Designing a minibinder against G/U mismatch-specific uracil-DNA glycosylase

Target, the Saccharomycetales glycosylase: MSKSLRDVIGSFKYDQDEVAKPKSVSAAKIVKTSPKKRKPASPTKHAKSHENLKDLSPSIRPGLTIVFVGFNPGVESSRQQHHYAHPTNLFWKLFNQLDLLSAVLDYRNTDVACHRALLDEVYTNGNLQARPEHDFALIELGVGFTDLILRCTKQALELSLLEKAQNIPRLLGEFNASNAPFVVFVGKGIWEVVCKYLVPGHKLTAASFMWGLQSDPVVMLRFYSFCGNRPRVYVFPNTSGLVALMKYPEKLGLWDQLVKDMQDTHQESTSEI

Starting binder: DDDDDEEEEFDAMAEPFKAFMALQKRLVELKANGGDDGDIEELLEAMAKAEKLKQKRQKKWLKFFLKDDDDDDDDDDD

Co-folded model of the target and the binder:
């Protein structure tokens, strides 16, 4: 049964070279799904929290510039069907404050006139204000989203190492299919699984691990066996409001390194003629 | 000895993925240069074969990875 990997093959079969008619997802639409009416018999509060835990689909296609990788969808992201949807999640705050979308547009030399409707939707008075409901529409501008685990759980403790490892081939295929020069893991634990998959027994110790751009030569050599475009791999702290290991200004400083790297790489590509 | 086996198994797992990527590049180039449908179909067939081998080798690698990472403190410690 090779059907899941056939889906990867099928996704690359559509024609990317002349592109594109990127299908404009109706990014302007704020989807408000009303909860279904419930019976008067009160469920326990735990019963409500287990209801409707849907998978969250990746937003991946050929020709991306950057792919963000989460661990798995939380309950709010599953309910809304958008990435990083919980109001306390810092992802969109960081994305907006650093104006990361502008760095992507510049990296791609985007013709902004071709994307006016979406750009008018996410920029207000010159300030980026992207929201979770824009995640799938941002693929048109080169921004992709995926997770290590596509199914929703309330807690990461509900996920076995086997299930995590079984998802690594899919994840590597998504990186390959997107061909993005930048891959960003939003959580050390995600990158830890990738490293262990590539190099059995590998550990991210306090002495060996650094946030930001990853450069371990053994890990990266093996990673590049699957991603021939040799993307620059960034690892940032989890952005969930439930994880407070690092203060916001420190997170902002890490994300600024990515923005500067994108700007530096773009300048080298467009070096004076 | 164990390092040799791991490296050989990793290479065996990575080879069909690399072949798939190379075929994908050739497909993109062939389409861009106006290649005929017969050549495109041959590339797609070769890619399907590489995908099957990719799946087989990744399953074998997963078994190897789980054995090594589980540290073998399996059920005999009761």
């Amino acid at each position: 049964m090779s059907k899941s990997l056939r889906d990867v093959i099928g996704s690359f079969k559509y024609d990317q070279d002349e592109v594109a008619k990127p299908k404009s997802v109706s990014a302007a639409k704020i989807v408000k799904t009303s909860p279904k009416k419930r019976k008067p018999a009160s469920p326990t509060k735990h019963a409500k929290s287990h209801e409707n835990l849907k998978d969250l689909s990746p937003s991946i296609r050929p020709g991306l510039t950057i792919v963000f990788v989460g661990f798995n969808p939380g309950v709010e992201s599953s309910r809304q069907q958008h990435h990083y949807a919980h109001p306390t999640n810092l992802f969109w705050k960081l994305f907006n404050q650093l104006d990361l979308l502008s760095a992507v547009l510049d990296y791609r030399n985007t013709d902004v006139a071709c994307h006016r409707a979406l750009l008018d939707e996410v920029y207000t008075n010159g300030n980026l204000q992207a929201r979770p409901e824009h995640d799938f529409a941002l693929i048109e501008l080169g921004v992709g989203f995926t997770d290590l685990i596509l199914r929703c759980t309330k807690q990461a403790l509900e996920l076995s190492l086997l299930e995590k490892a079984q998802n690594i081939p899919r994840l590597l295929g998504e990186f390959n299919a997107s061909n993005a020069p930048f891959v960003v893991f939003v959580g050390k634990g995600i990158w830890e699984v990738v490293c262990k998959y590539l190099v059995p027994g590998h550990k991210l110790t306090a002495a060996s691990f650094m946030w930001g751009l990853q450069s371990d030569p053994v890990v990266m050599l093996r990673f590049y066996s699957f991603c021939g475009n040799r993307p620059r791999v960034y690892v940032f702290p989890n952005t969930s409001g439930l994880v407070a290991l690092m203060k916001y200004p420190e997170k902002l400083g890490l994300w600024d390194q990515l923005v500067k790297d994108m700007q530096d790489t773009h300048q080298e590509s467009t070096s004076e003629i | 000895d164990d390092d040799d086996d791991e490296e050989e198994e990793f290479d065996a797992m990575a080879e069909p993925f690399k072949a798939f990527m190379a075929l994908q590049k050739r497909l993109v180039e062939l389409k861009a240069n106006g290649g005929d449908d017969g050549d495109i179909e041959e590339l797609l067939e070769a890619m399907a074969k590489a995908e099957k081998l990719k799946q087989k080798r990744q399953k074998k690698w997963l078994k190897f990875f789980l054995k090594d990472d589980d540290d073998d403190d399996d059920d005999d410690d009761d």

All structures and binding outcomes here are computed, not measured.

1. Problem: The starting binder is the first reference. Its L66 touches target L162, while its D70 has no steady contact. Comment on whether L66F/D70W favours or disfavours binding. Solution: It is predicted to do neither, so the reference stays. Both new rings reach target L161, and W70 also meets target K196, but extra bulk here apparently adds little.

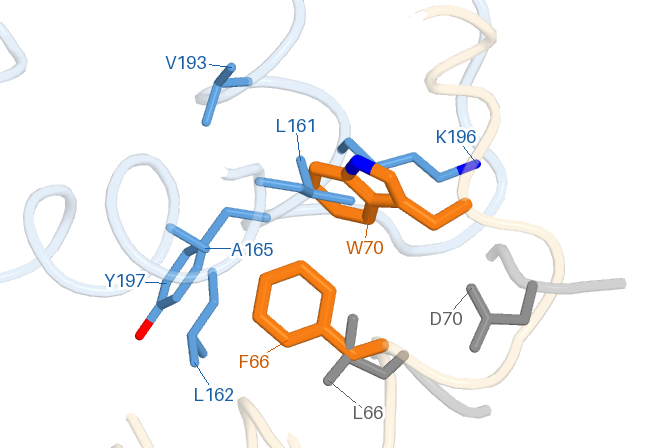
L66F/D70W near target L161, L162 and K196, with old side chains gray, new ones orange and target residues blue. Here and below, any dashes link polar atoms that lie close in one sampled model; the text goes by what most predictions agree on, which may be fewer bonds.

2. Problem: Binder F10 lies against target R222, S225 and F226, binder M21 against target N176 and F226, and binder K31 is free. Is binding preserved, improved or reduced following F10H/M21I/K31H? Solution: Greatly reduced in the prediction, and the candidate is dropped. No reliable pose emerges. Polar histidine or branched isoleucine may spoil the hydrophobic cover over target F226.

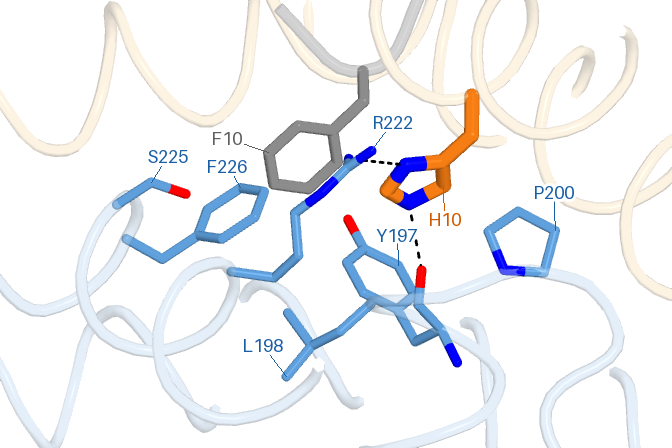
F10H near target L198, R222, S225 and F226.

3. Problem: Binder W61 touches target Y197 and P200 and hydrogen-bonds to the Y197 backbone; binder D69 touches target L161. True or false: W61Y/D69H binds less tightly than the reference. Solution: False; it is predicted to bind more tightly and becomes the reference. Tyrosine keeps the tryptophan's contacts. Histidine adds contact with target K196 and P200 and a hydrogen bond to the G201 backbone, which may explain the gain, though neither substitution is tested alone.

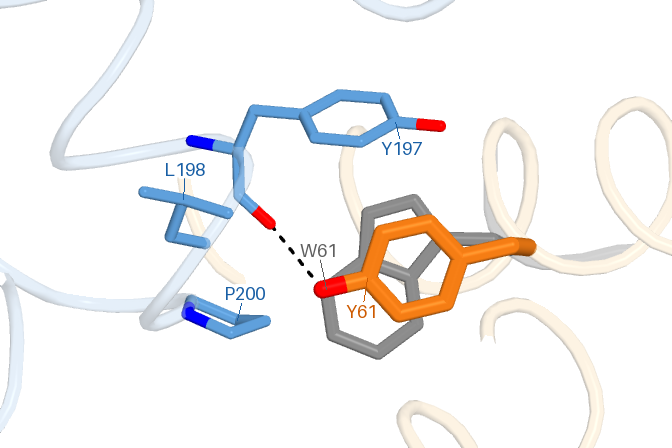
W61Y beside target Y197, L198 and P200.

4. Problem: Binder F64 and D68 both rest on target P200. Comment on whether F64A/D68A favours or disfavours binding. Solution: Modelled binding is about equal, and the reference stands. Neither alanine holds a contact, suggesting that the old side chains are dispensable or that the shifted pose compensates.

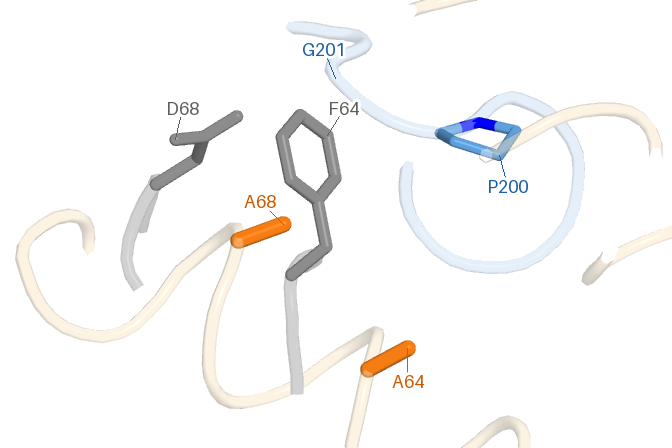
F64A/D68A near target P200 and G201.

5. Problem: Binder K18 lies along target S225 and F226, and binder L66 meets target L161 and L162. Is binding preserved, improved or reduced following K18R/L66I? Solution: Predicted binding is sharply reduced, so neither substitution is kept. Arginine only grazes target S225, and isoleucine retains only L162. Although charge and hydrophobicity are conserved, the new shapes may fit less well.

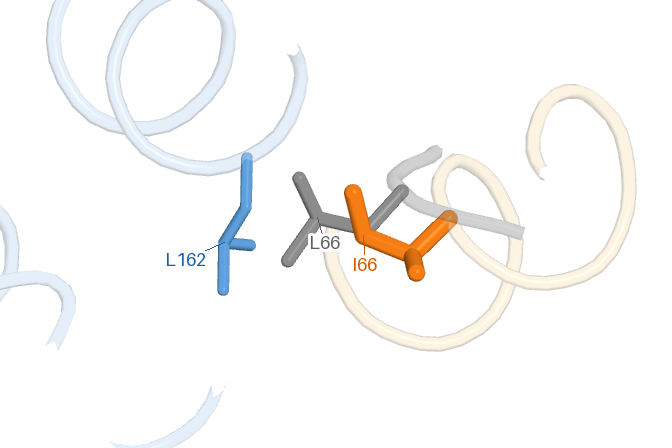
L66I beside target L162.

6. Problem: Binder E6 touches target P200 and forms a salt bridge with R222. Binder V28 has no steady partner, and binder Q58 touches target P169. True or false: E6Y/V28M/Q58F binds less tightly than the reference. Solution: True, as computed, and the reference stays. Methionine reaches target P62 and A177, and phenylalanine adds target Q166 and Y197, but tyrosine cannot form the salt bridge. The pose shifts and binder M13 leaves target F226, so the added bulk may displace useful packing.

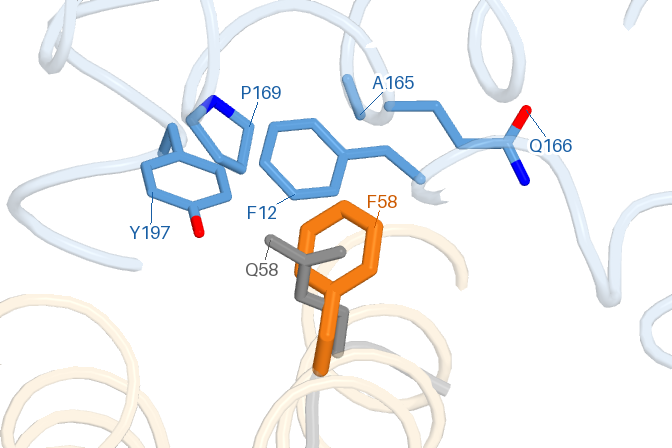
Q58F near target Q166, P169 and Y197.

7. Problem: F20 and N33, in the binder's first helix, make no steady target contact. Comment on whether F20W/N33A favours or disfavours binding. Solution: It favours predicted binding and is carried forward. Neither new residue has a steady partner, so direct contacts do not explain this. Binder K18 gains a hydrogen bond to target S225, while binder M21 meets target L172 and bonds through its backbone to N176. Alanine's preference for helices may help indirectly.

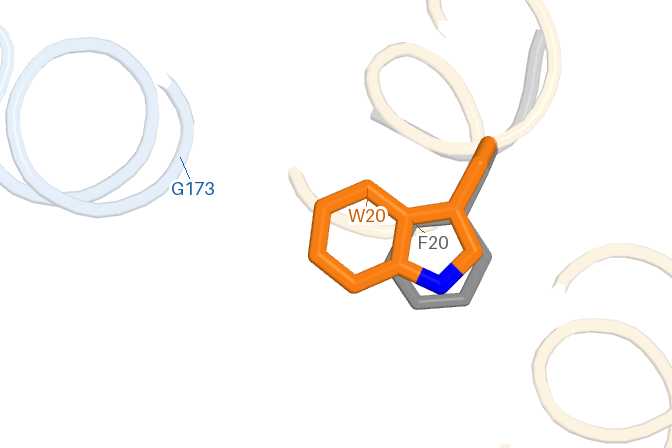
F20W near target G173.

8. Problem: In the binder's second helix, E51 and K54 lack steady partners, while F65 sits among target L161, A165, K196 and Y197. Is binding preserved, improved or reduced following E51R/K54S/F65W? Solution: Improved, by prediction, and this candidate becomes the reference. Arginine hydrogen-bonds to the target K13 backbone and lies against Y14, to which serine also bonds. Tryptophan keeps the old contacts, adds target P200 and bonds to the K196 backbone, presumably through the ring NH that phenylalanine lacks. Any of the three may contribute.

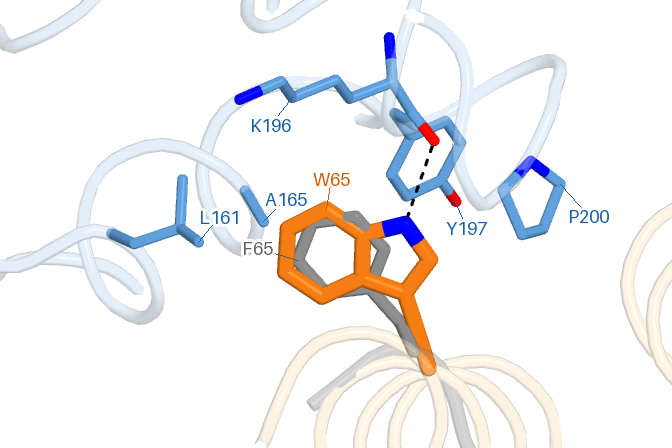
F65W among target L161, A165, K196, Y197 and P200.

9. Problem: Binder A14 touches target F226, and binder D70 is free. Binder Q24 touches target F12 and A177 and hydrogen-bonds to N176 and the G173 backbone. True or false: A14M/Q24E/D70K binds less tightly than the reference. Solution: True; computed binding is far weaker, and the candidate is discarded. Its placement is too uncertain to assign contacts. Methionine may crowd target F226, and glutamate lacks glutamine's hydrogen-bond donor.

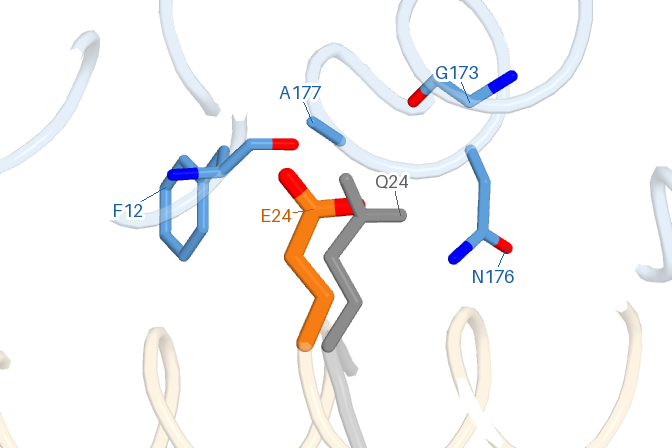
Q24E laid onto the reference pose, near target F12, G173, N176 and A177.

10. Problem: Binder Q24 bonds to target G173 and N176, while binder D68 just brushes target P200 and G201. Comment on whether Q24E/D68V favours or disfavours binding. Solution: It strongly disfavours modelled binding, and the reference holds. Valine rests on target P200, while glutamate loses the glutamine's contacts and touches target I9 instead. Since position 68 tolerated alanine earlier, losing the amide is the likelier cause.

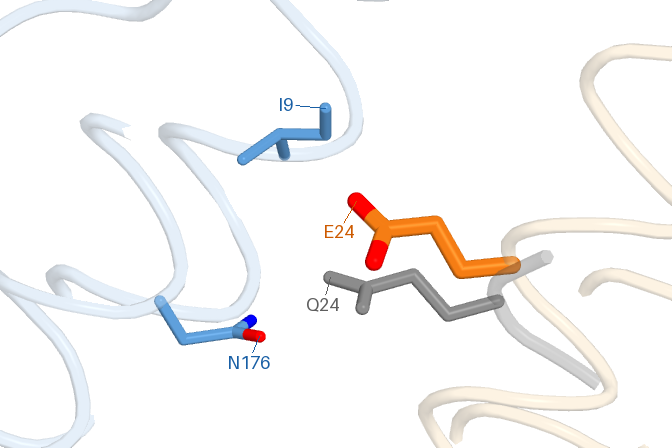
Q24E near target I9 and N176.

11. Problem: Binder S54 hydrogen-bonds to target Y14; binder Y61 lies against target Y197 and P200 and bonds to the Y197 backbone. Is binding preserved, improved or reduced following S54T/Y61R? Solution: It is expected to fall steeply, so the reference stays. The complex cannot be modelled confidently. Flexible, charged arginine may be a poor substitute where both tryptophan and tyrosine fit, though threonine's extra methyl could also interfere.

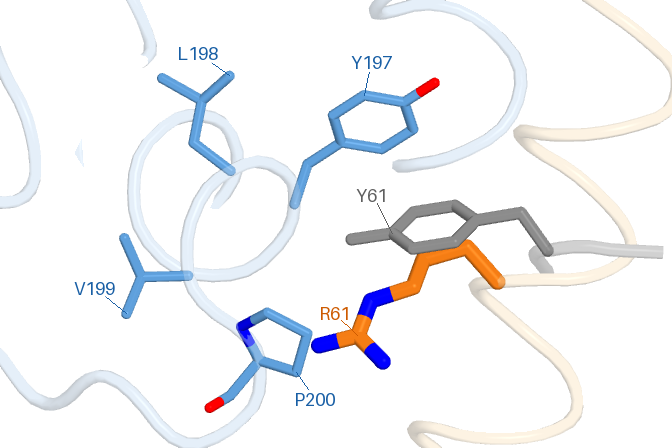
Y61R laid onto the reference pose, near target Y197, L198 and P200.

12. Problem: Binder D1 is free, binder A14 touches target F226, and binder Q58 touches target P169 and hydrogen-bonds to Y197. True or false: D1S/A14M/Q58N binds less tightly than the reference. Solution: True, by a wide predicted margin, and nothing is kept. Serine stays free and the other two retain their partners, but binder M13 leaves target F226 and binder K18 leaves target S225. Methionine may wedge the first helix away, or the shorter asparagine may pull the binder out of position.

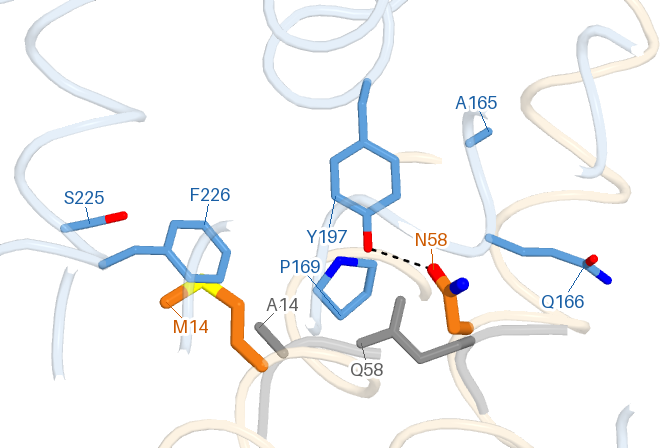
A14M/Q58N near target P169, Y197, S225 and F226.

13. Problem: Binder A14 meets target F226; binder W65 sits among target L161, A165, K196, Y197 and P200. Comment on whether A14I/W65F favours or disfavours binding. Solution: It heavily disfavours computed binding and is set aside. Phenylalanine gives up target P200 and the K196 backbone bond. Isoleucine adds contact with target S225, but binder K18 loses its bond there. Both crowding and the smaller ring plausibly matter.

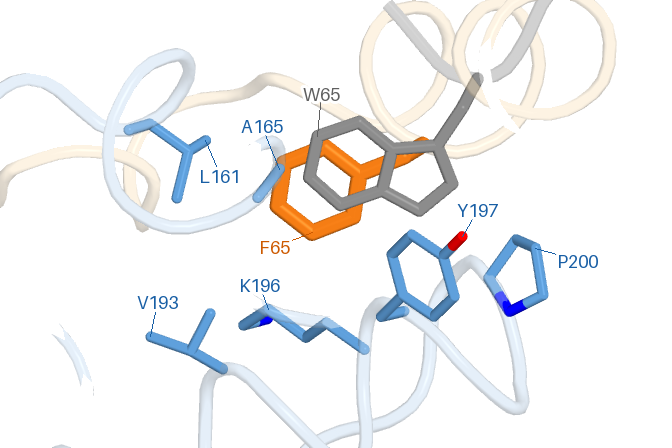
W65F among target L161, A165, K196, Y197 and P200.

14. Problem: Binder A14 touches target F226, while binder D73 and D77 lie free in the tail. Is binding preserved, improved or reduced following A14M/D73L/D77S? Solution: Much reduced in the model, leaving the reference unchanged. Methionine touches target S225 and F226, leucine reaches target L161, and serine stays free. Binder F17 loses target P169 and L172, and binder K18 again loses its hydrogen bond. Crowding at position 14 fits every candidate that enlarges it, although none changes it alone.

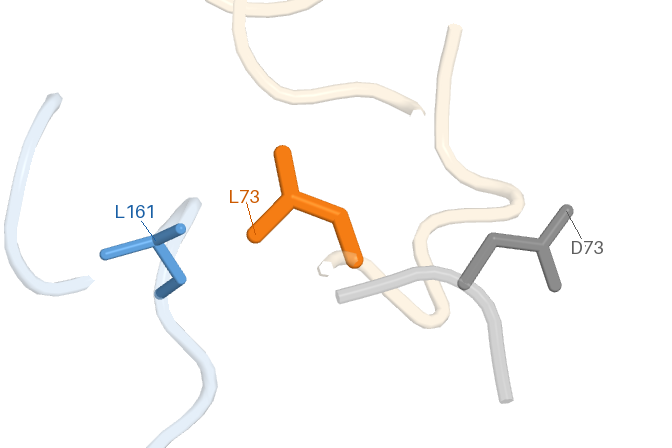
D73L beside target L161.

The best design is candidate 8, which carries F20W/N33A/E51R/K54S/W61Y/F65W/D69H and is predicted to bind far better than the start, with a confidently modelled interface.

Final binder: DDDDDEEEEFDAMAEPFKAWMALQKRLVELKAAGGDDGDIEELLEAMAKARKLSQKRQKKYLKFWLKDHDDDDDDDDD

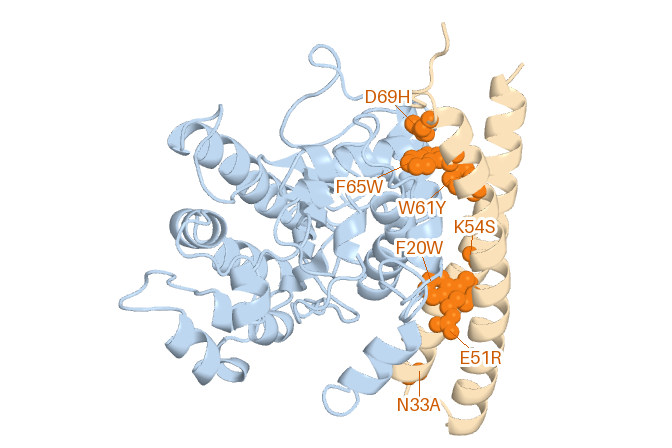
The final complex, with the target pale blue, the binder pale orange and side chains that differ from the start as orange spheres.

On the binder's first helix, the predictions favour hydrophobic F10, M13, F17 and M21 around target F226, with a small alanine at 14. Beside them, they favour lysine at 18 bonding to target S225 and a neutral amide at 24 bonding to target G173 and N176.

On the second helix, they favour aromatic hydrogen-bond donors at 61, 65 and 69, which gather around target P200 and bond to the backbone of Y197, K196 and G201, respectively. Polar binder R51 and S54 engage target Y14, and binder Q58 bonds to target Y197.

The predictions argue against bulk at binder position 14 and a carboxylate at 24 and, less certainly, against arginine at 18 or 61 and replacing F10, M21 or Q58. Because the substitutions come in groups, each preference remains an inference.